# A 71-residue minibinder against a MarR-type protein

The target was an HTH MarR-type domain-containing protein from Couchioplanes caeruleus, or possibly one domain of it.

Target sequence: MEAPLTRVLRERGLTPNAWWVLTELSDAGIGTVLPLGRWARRGGLPASSVTVAADLLSRRELVRCRRDSDNRRVVLAEITDAGRQLVAQVRDDLDAATADVHALFTAEERRELAALLARVVSSDADTV

Starting binder: QSYEEEAEEFEREFEEVKKEIKKLLRRKLGKGSKKVDELALLLLIPYFIRNGVPFRRFRRAMGEELEEEEA

The two are predicted to dock like this:
Amino acid sequence: MEAPLTRVLRERGLTPNAWWVLTELSDAGIGTVLPLGRWARRGGLPASSVTVAADLLSRRELVRCRRDSDNRRVVLAEITDAGRQLVAQVRDDLDAATADVHALFTAEERRELAALLARVVSSDADTV
Amino acid sequence: QSYEEEAEEFEREFEEVKKEIKKLLRRKLGKGSKKVDELALLLLIPYFIRNGVPFRRFRRAMGEELEEEEA
Repeated sequence: MEAPLTRVLRERGLTPNAWWVLTELSDAGIGTVLPLGRWARRGGLPASSVTVAADLLSRRELVRCRRDSDNRRVVLAEITDAGRQLVAQVRDDLDAATADVHALFTAEERRELAALLARVVSSDADTV
Repeated sequence: QSYEEEAEEFEREFEEVKKEIKKLLRRKLGKGSKKVDELALLLLIPYFIRNGVPFRRFRRAMGEELEEEEA
């Protein structure tokens, strides 16, 4: 099961950590700039893993990175148009991958499934 | 709440939800279907990715041993 998701990311040259960084920047809104080190710590990820991910994304022009003018130890990242487009493409692929599975269920069962899925996302979001 | 506490809470909820999803799938596919685990993950993983759950956190909750992907 995980192999199909890993294949989607790998075919687009993305590691899981790079995908997470990209989606966080994309969901933060247009023009939002994130301090990578602080964000990594709040998200529970190793700073080195986020730094490697951001460097890969920057080399592909999916994000732009710069040092903060007030504190040069802080690296700021912002998603590019190309990065936003890639996020949308991967999300479309994931939606397509789940469509056939959702079709197995009646409308009542899909509501039950949606409520179950929402519990896990709400639990993680509530920890912030 | 510490990272460890948040991760443990997430893992407990993830396993509980996965169990309930597998019950739904067994009703549709039959008791002995080997696809139940696969389809449960196909429902959970893309949903979590879309909704910004850190990828390592939910892979840890699935109990899988992950190869470190260093790029």

The site was largely helical and hydrophobic, with charged edges. Binder helix 1 lay along the target from Phe105 to Asp124. Helix 2 covered target Leu5, Val101, Leu113, Leu117 and Val121, while the following loop and helix 3 reached target Pro16, Trp20 and Leu45. All structures and binding outcomes here were computed, and none was measured.

## 1. K28Y + L43W + P54Q + R56H

The starting binder received K28Y + L43W + P54Q + R56H, and the predicted outcome was a steep decline in binding. The variant had no reliable placement, so the start remained the current lead.

Leu43 of helix 2 had nestled among target Val101, His102, Phe105 and Leu113, where tryptophan may have been too bulky. Tyrosine could not reproduce the salt bridge from binder Lys28 to target Glu109. Binder Pro54 and Arg56 had touched target Trp20 and Leu45, and no single cause could be isolated.

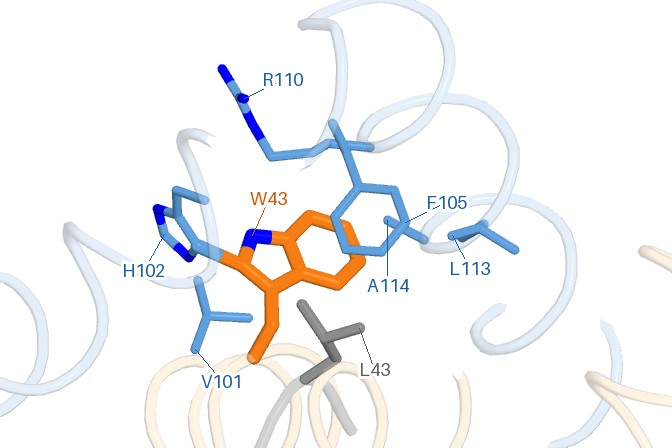
L43W near target Val101, His102, Phe105 and Leu113, with the old side chain gray, the new one orange and target residues blue. These views use one predicted model apiece and draw its polar contacts as dashes; the description keeps to bonds found in a majority of the models.

## 2. R50K + E70N

Applied to the current lead, R50K + E70N was predicted to favor binding, and both substitutions were carried forward.

Arg50 of helix 2 had formed a salt bridge with target Asp95 but also sat close to the like-charged target Arg91. The pose shifted and Lys50 held no stable contact, while binder Leu24 and Val53 reached target Phe105 and Val121. Binder position 70 had no lasting contact before or after. Relief of repulsion may have helped, but the contacts did not clearly explain the gain.

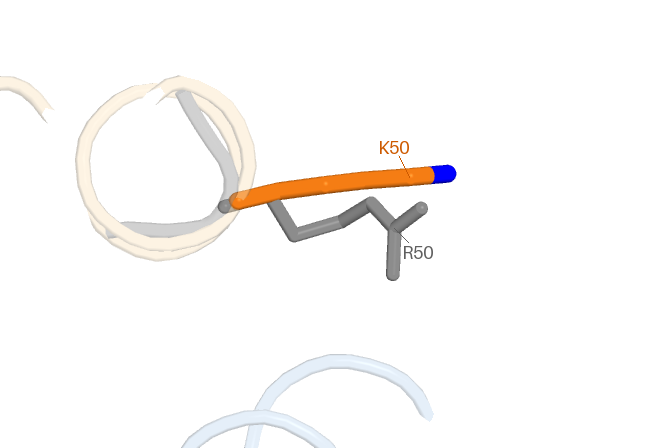
R50K, with the old binder laid onto the new pose and no target residue close enough to draw.

## 3. I21W + Y47V

The model said I21W + Y47V greatly weakened the interface. No dependable pose emerged, and the pair was dropped.

Ile21 of helix 1 had rested on target Leu113, and Tyr47 of helix 2 had spanned target Leu117, Ala118 and Val121. Tryptophan may have crowded the first spot, while valine was probably too short to cover the second.

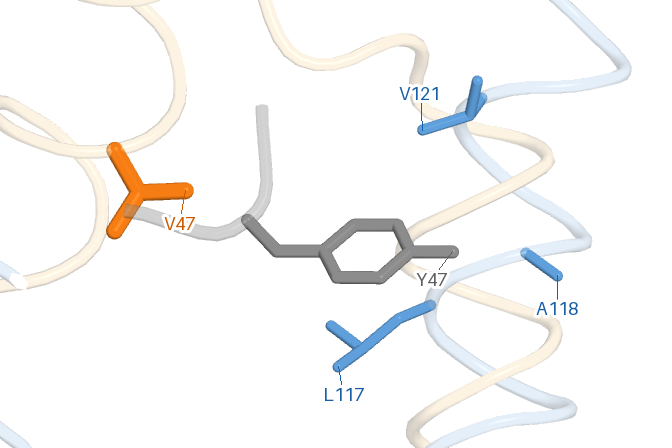
Y47V laid onto the earlier design's pose, beside target Leu117, Ala118 and Val121.

## 4. L24H + K28N + I49E + L66V

With L24H + K28N + I49E + L66V, predicted binding fell sharply. The binder's position became uncertain, and the current lead stood.

Binder Leu24 and Lys28 had both leaned on target Phe105, and asparagine lacked the charge to pair with target Glu109. Binder Ile49 had only grazed target Trp19, but glutamate could have brought a charge into largely nonpolar surroundings. Leu66 of helix 3 had touched target Pro16. Any of these changes could have contributed.

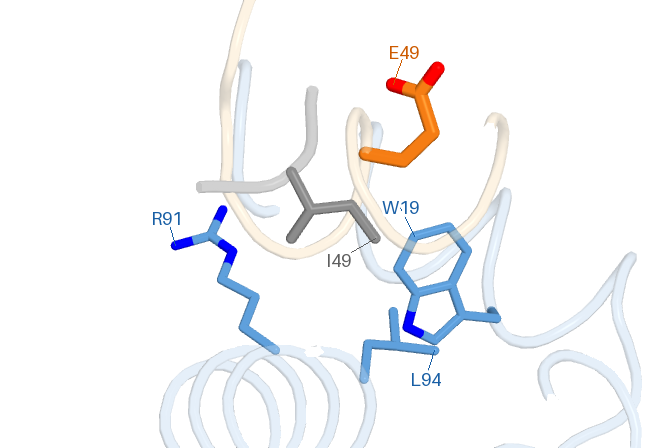
I49E laid onto the earlier design's pose, near target Trp19, Arg91 and Leu94.

## 5. E6R + E9R + P54Q + F55Y

On the current lead, E6R + E9R + P54Q + F55Y favored binding in the prediction, and all four were kept.

Glu6 and Glu9 of helix 1 had scarcely reached the target. In a shifted pose, Arg6 formed a salt bridge with target Asp126 and hydrogen-bonded to the backbone of target Arg42, despite their like charges. Binder Arg9 bonded to the backbone of target Ser123 and Ala125. Long hydrogen-bond donors plausibly suited the target's acidic tail and exposed backbone.

In the binder's loop, Gln54 lay against target Trp20 and bonded to the backbone of target Gly43, where proline had held no stable contact. Binder Phe55 had touched target Trp20, whereas Tyr55 met target Pro16 and hydrogen-bonded to target Glu2. The credit belonged to the set, and P54Q had also appeared in step 1's decline.

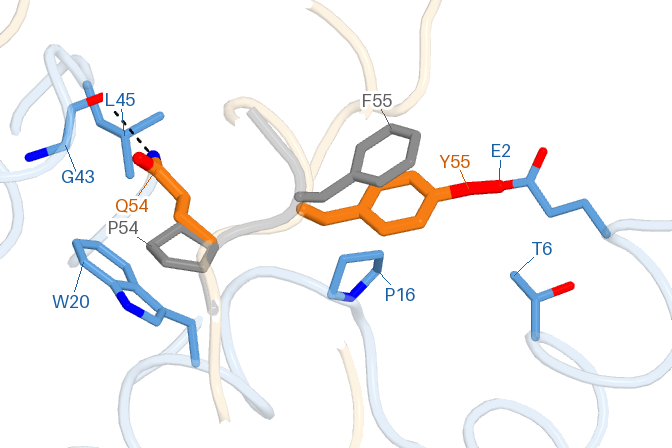
F55Y and P54Q near target Glu2, Pro16, Trp20 and Gly43, with the old binder laid onto the new pose.

## 6. L24E + K50R

According to the model, L24E + K50R weakened the interface severely, and neither was retained.

Binder Leu24 had lain against target Phe105 and Glu109. Glutamate kept the former contact but probably repelled Glu109. Binder Lys50 had by now settled against target Arg91 and Asp95, and arginine preserved only the salt bridge to Asp95.

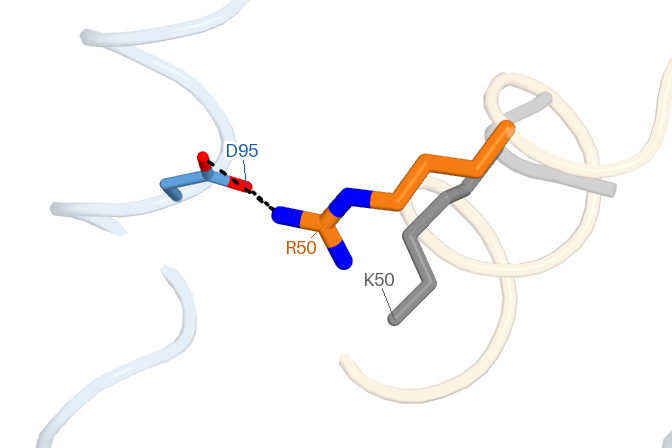
K50R beside target Asp95, with the old binder laid onto the new pose.

## 7. L43Q + L44W

The next change was L43Q + L44W, and the computed outcome was a large decline. With no credible pose, the variant was set aside.

Both positions lay in helix 2. Glutamine would have put a polar amide in the mostly hydrophobic patch around target Val101, Phe105 and Leu113, and tryptophan added bulk where binder Leu44 had met target Leu117. Together with step 1, this suggested that position 43 suited a medium hydrophobic side chain, although neither step changed it alone.

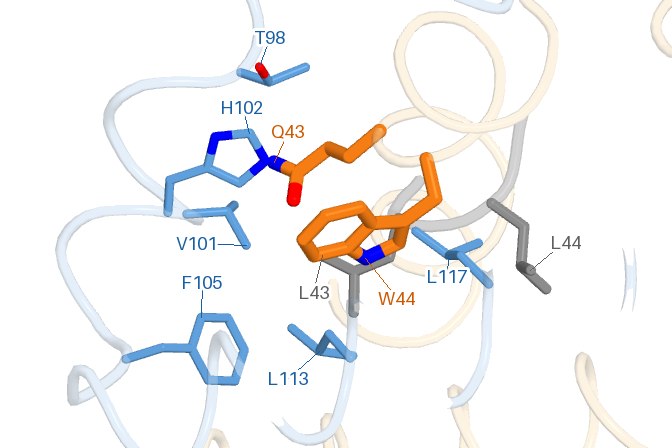
L43Q and L44W among target Val101, His102, Phe105, Leu113 and Leu117.

## 8. R9P + Q54K

Applied to the current lead, R9P + Q54K was predicted to disfavor binding strongly and was discarded.

Binder Pro9 lost arginine's hydrogen bonds to target Ser123 and Ala125, and may also have distorted helix 1. Binder Lys54 still touched target Gly43 and made a backbone hydrogen bond to target Asp124, but gave up glutamine's bond to Gly43 and its contact with target Trp20.

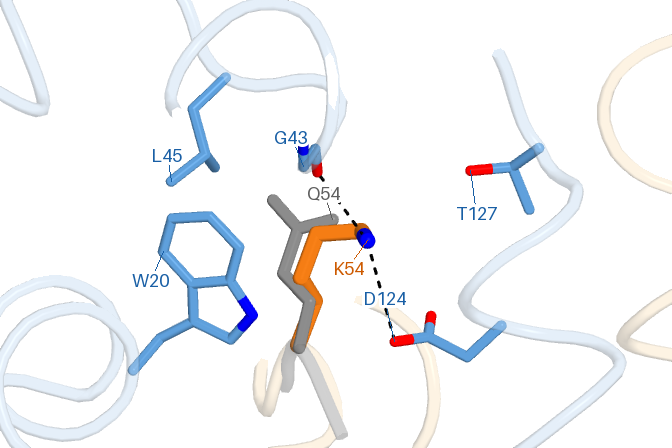
Q54K near target Trp20, Gly43 and Asp124.

## 9. L39D + L41Y + P46W + K50Q

The model indicated that L39D + L41Y + P46W + K50Q greatly weakened the interface, so the current lead stayed.

In helix 2, Asp39 placed a charge against target Val101, and position 41 traded target Met1 for Pro4. Binder Pro46 had touched target Leu5 and Thr98, whereas tryptophan left Leu5 and spread across Leu94, Asp95, Thr98 and His102. Binder Gln50 reduced the salt bridge with target Asp95 to a hydrogen bond. The tryptophan's wider reach apparently did not offset the less suitable chemistry elsewhere.

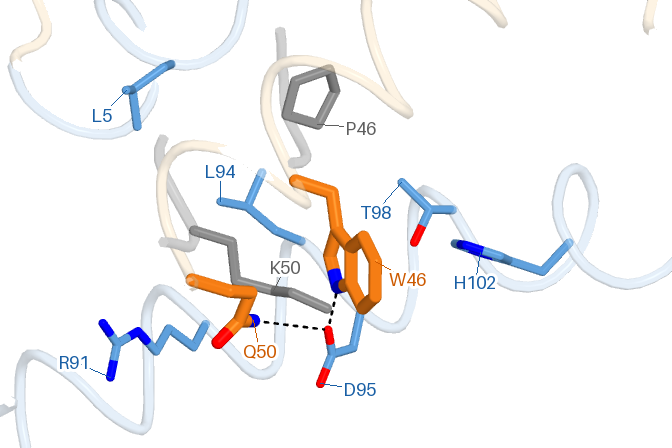
P46W and K50Q near target Leu5, Leu94, Asp95, Thr98 and His102.

## 10. L25N + F48A

The binder was given L25N + F48A, and the predicted result was a steep decline. It found no well-defined pose, and the pair was dropped.

Leu25 of helix 1 had covered target Phe105, and Phe48 of helix 2 had covered target Val120 and Val121. A polar amide and a lone methyl group probably made poor replacements on these nonpolar surfaces.

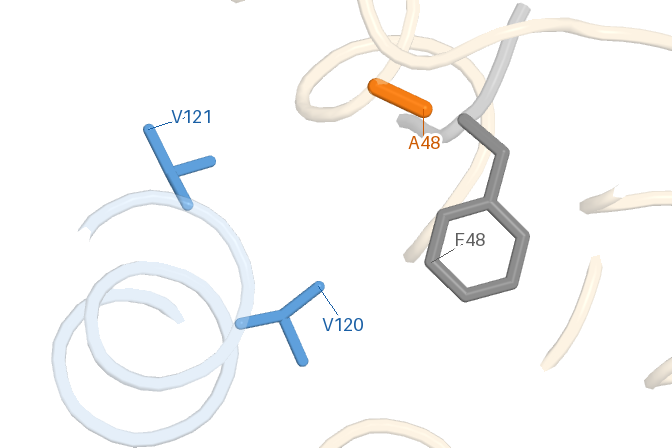
F48A beside target Val120 and Val121.

## 11. K50R + G52Y

On the current lead, K50R + G52Y heavily disfavored predicted binding and was not adopted.

The pose shifted, and binder Arg50 lost lysine's contacts with target Arg91 and Asp95. In the binder's loop, Gly52 had made a backbone hydrogen bond to target Trp20. Tyrosine instead lay on target Trp20 and Leu45 and bonded to Asn17. Its bulk may have displaced the loop, though the return to Arg50 was also suspect after step 6.

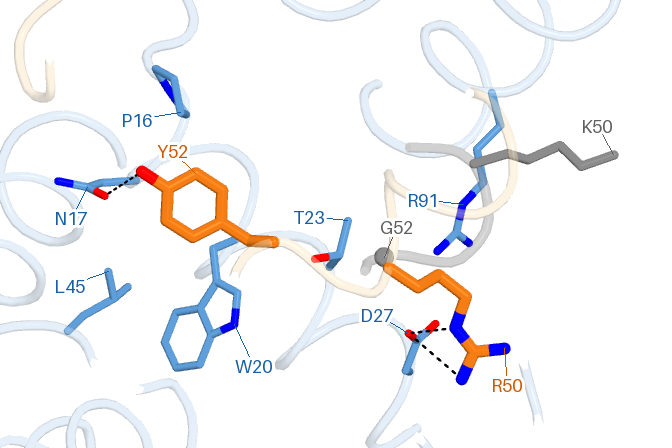
K50R and G52Y near target Asn17, Trp20, Leu45 and Arg91, with the old binder laid onto the new pose.

## 12. I49L + R57M

The model said I49L + R57M strengthened the interface, and the variant became the current lead.

Binder Leu49 kept isoleucine's backbone hydrogen bond to target Trp19 and its contact with target Leu94, but no longer packed against target Leu5 or Trp19. Met57 of helix 3 only brushed target Asp124, with which arginine had formed a salt bridge. These losses did not explain the gain, though leucine's greater preference for helices may have helped.

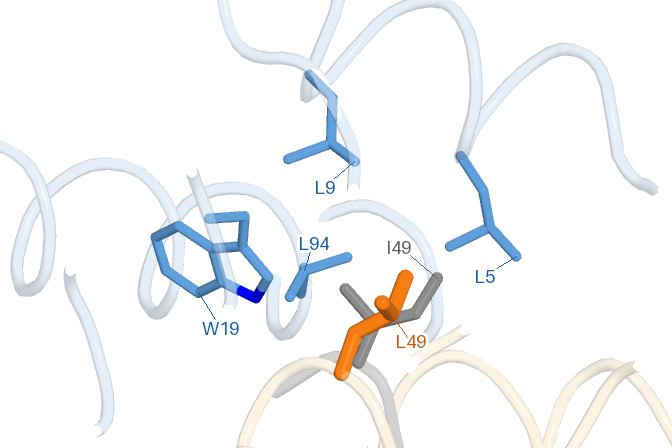
I49L near target Leu5, Trp19 and Leu94.

## 13. F10M + F14N

After F10M + F14N, the computed outcome for binding was a large decline, and both were rejected.

Phe10 of helix 1 had lain on target Val120 and Asp124, whereas methionine met target Ser123 in a shifted pose. Binder Phe14 had only skimmed target Val120, and Asn14 now pressed a polar group against it. Losing the rings may have loosened both the interface and the binder's own core.

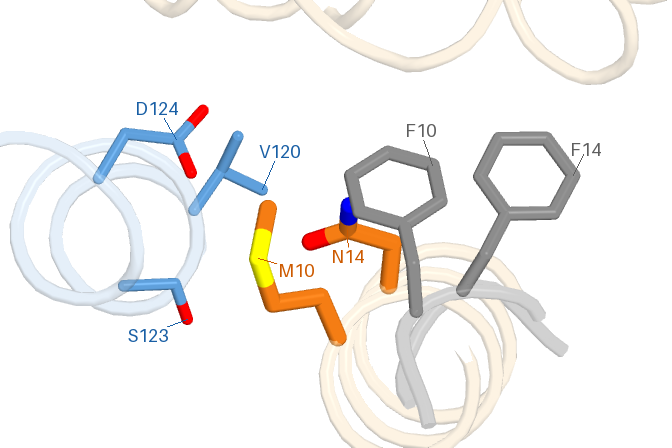
F10M and F14N near target Val120, Ser123 and Asp124, with the old binder laid onto the new pose.

## 14. Q1M + R9E + L24M + Q54P

Applied to the current lead, Q1M + R9E + L24M + Q54P was predicted to disfavor binding strongly and went no further.

Returning binder positions 9 and 54 to their starting residues removed hydrogen bonds to the backbone of target Ser123, Ala125 and Gly43, a plausible cost. Binder Met24 traded leucine's contact with target Leu113 for target Phe105, Glu109 and Glu112. Binder position 1 made little contact in either form.

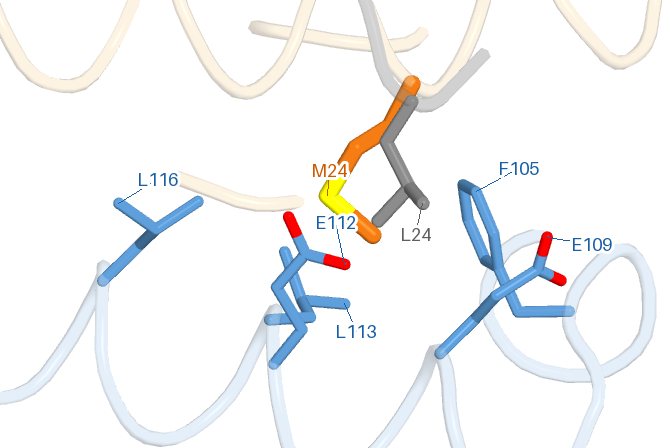
L24M among target Phe105, Glu109, Glu112 and Leu113.

## 15. L39A + P46A

In the model, L39A + P46A weakened the interface substantially, leaving the current lead unchanged.

Binder Ala39 still touched target Val101, but offered less nonpolar surface than leucine. Binder Ala46 met target Leu94 in place of proline's partners, Leu5 and Thr98. As in step 9, replacing the proline may have altered how helix 2 sat, but position 39 changed both times too.

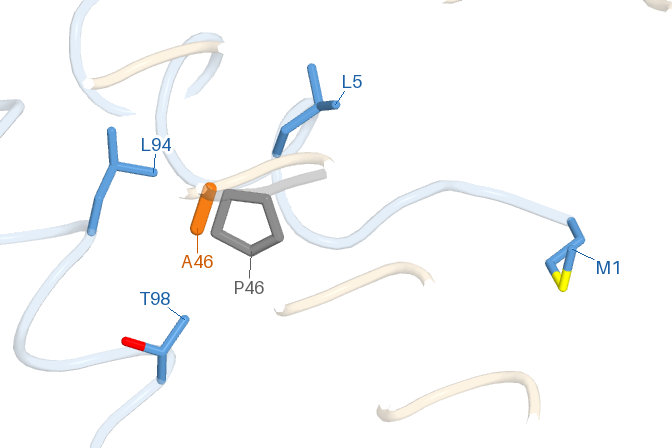
P46A near target Leu5, Leu94 and Thr98.

## 16. L24D + L25I

The binder received L24D + L25I, and predicted binding declined sharply. The pair was not kept.

Binder Asp24 lost leucine's contact with target Leu113 and was probably ill suited to a region bordered by target Glu109 and Glu112. Binder Ile25 only grazed target Phe105, which leucine had covered, perhaps because its branch sat closer to the backbone.

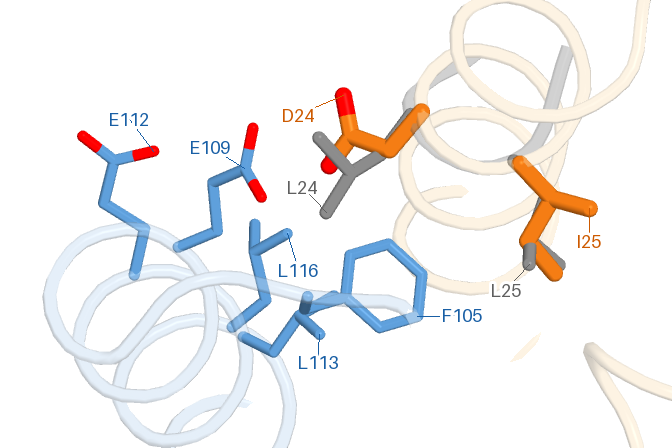
L24D and L25I near target Phe105, Glu109, Glu112 and Leu113.

## The final design and what the target wants

The best design came from step 12 and carried E6R + E9R + I49L + R50K + P54Q + F55Y + R57M + E70N. Its predicted binding was far better than the start's, and its interface was modelled with confidence.

Final binder: QSYEERAERFEREFEEVKKEIKKLLRRKLGKGSKKVDELALLLLIPYFLKNGVQYRMFRRAMGEELEEENA

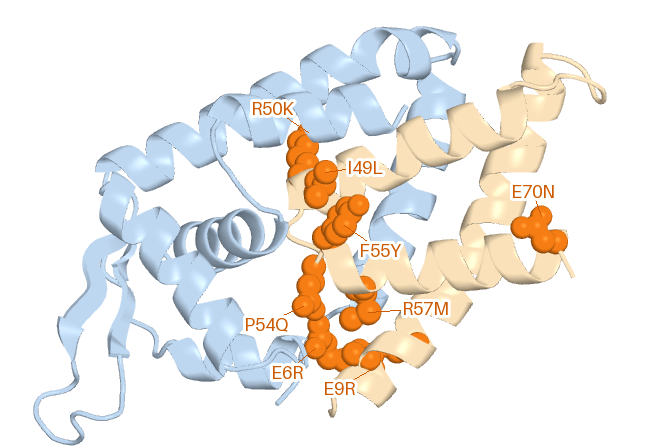
The final complex, with the target pale blue, the binder pale orange and side chains that differ from the start as orange spheres.

Every step changed several residues, so preferences at single positions remained inferences. The predictions favored a hydrophobic center, with binder Ile21, Leu24, Leu25, Leu39, Leu43 and Leu44 over target Val101, Phe105, Leu113 and Leu117. They favored aromatic rings at binder positions 10, 47 and 48 over target Val120 and Val121, along with binder Pro46 on target Thr98 and binder Leu49 on target Leu94.

At the edges, they favored long polar side chains: binder Arg6 and Arg9 toward the target's tail, binder Lys28 at target Glu109, binder Lys50 at target Asp95, and binder Gln54 at target Gly43. The changes to avoid, on these predictions, were tryptophan, alanine or polar residues in the hydrophobic center, acids at binder position 24, proline at 9, a return to arginine at 50, and bulk in place of binder Gly52.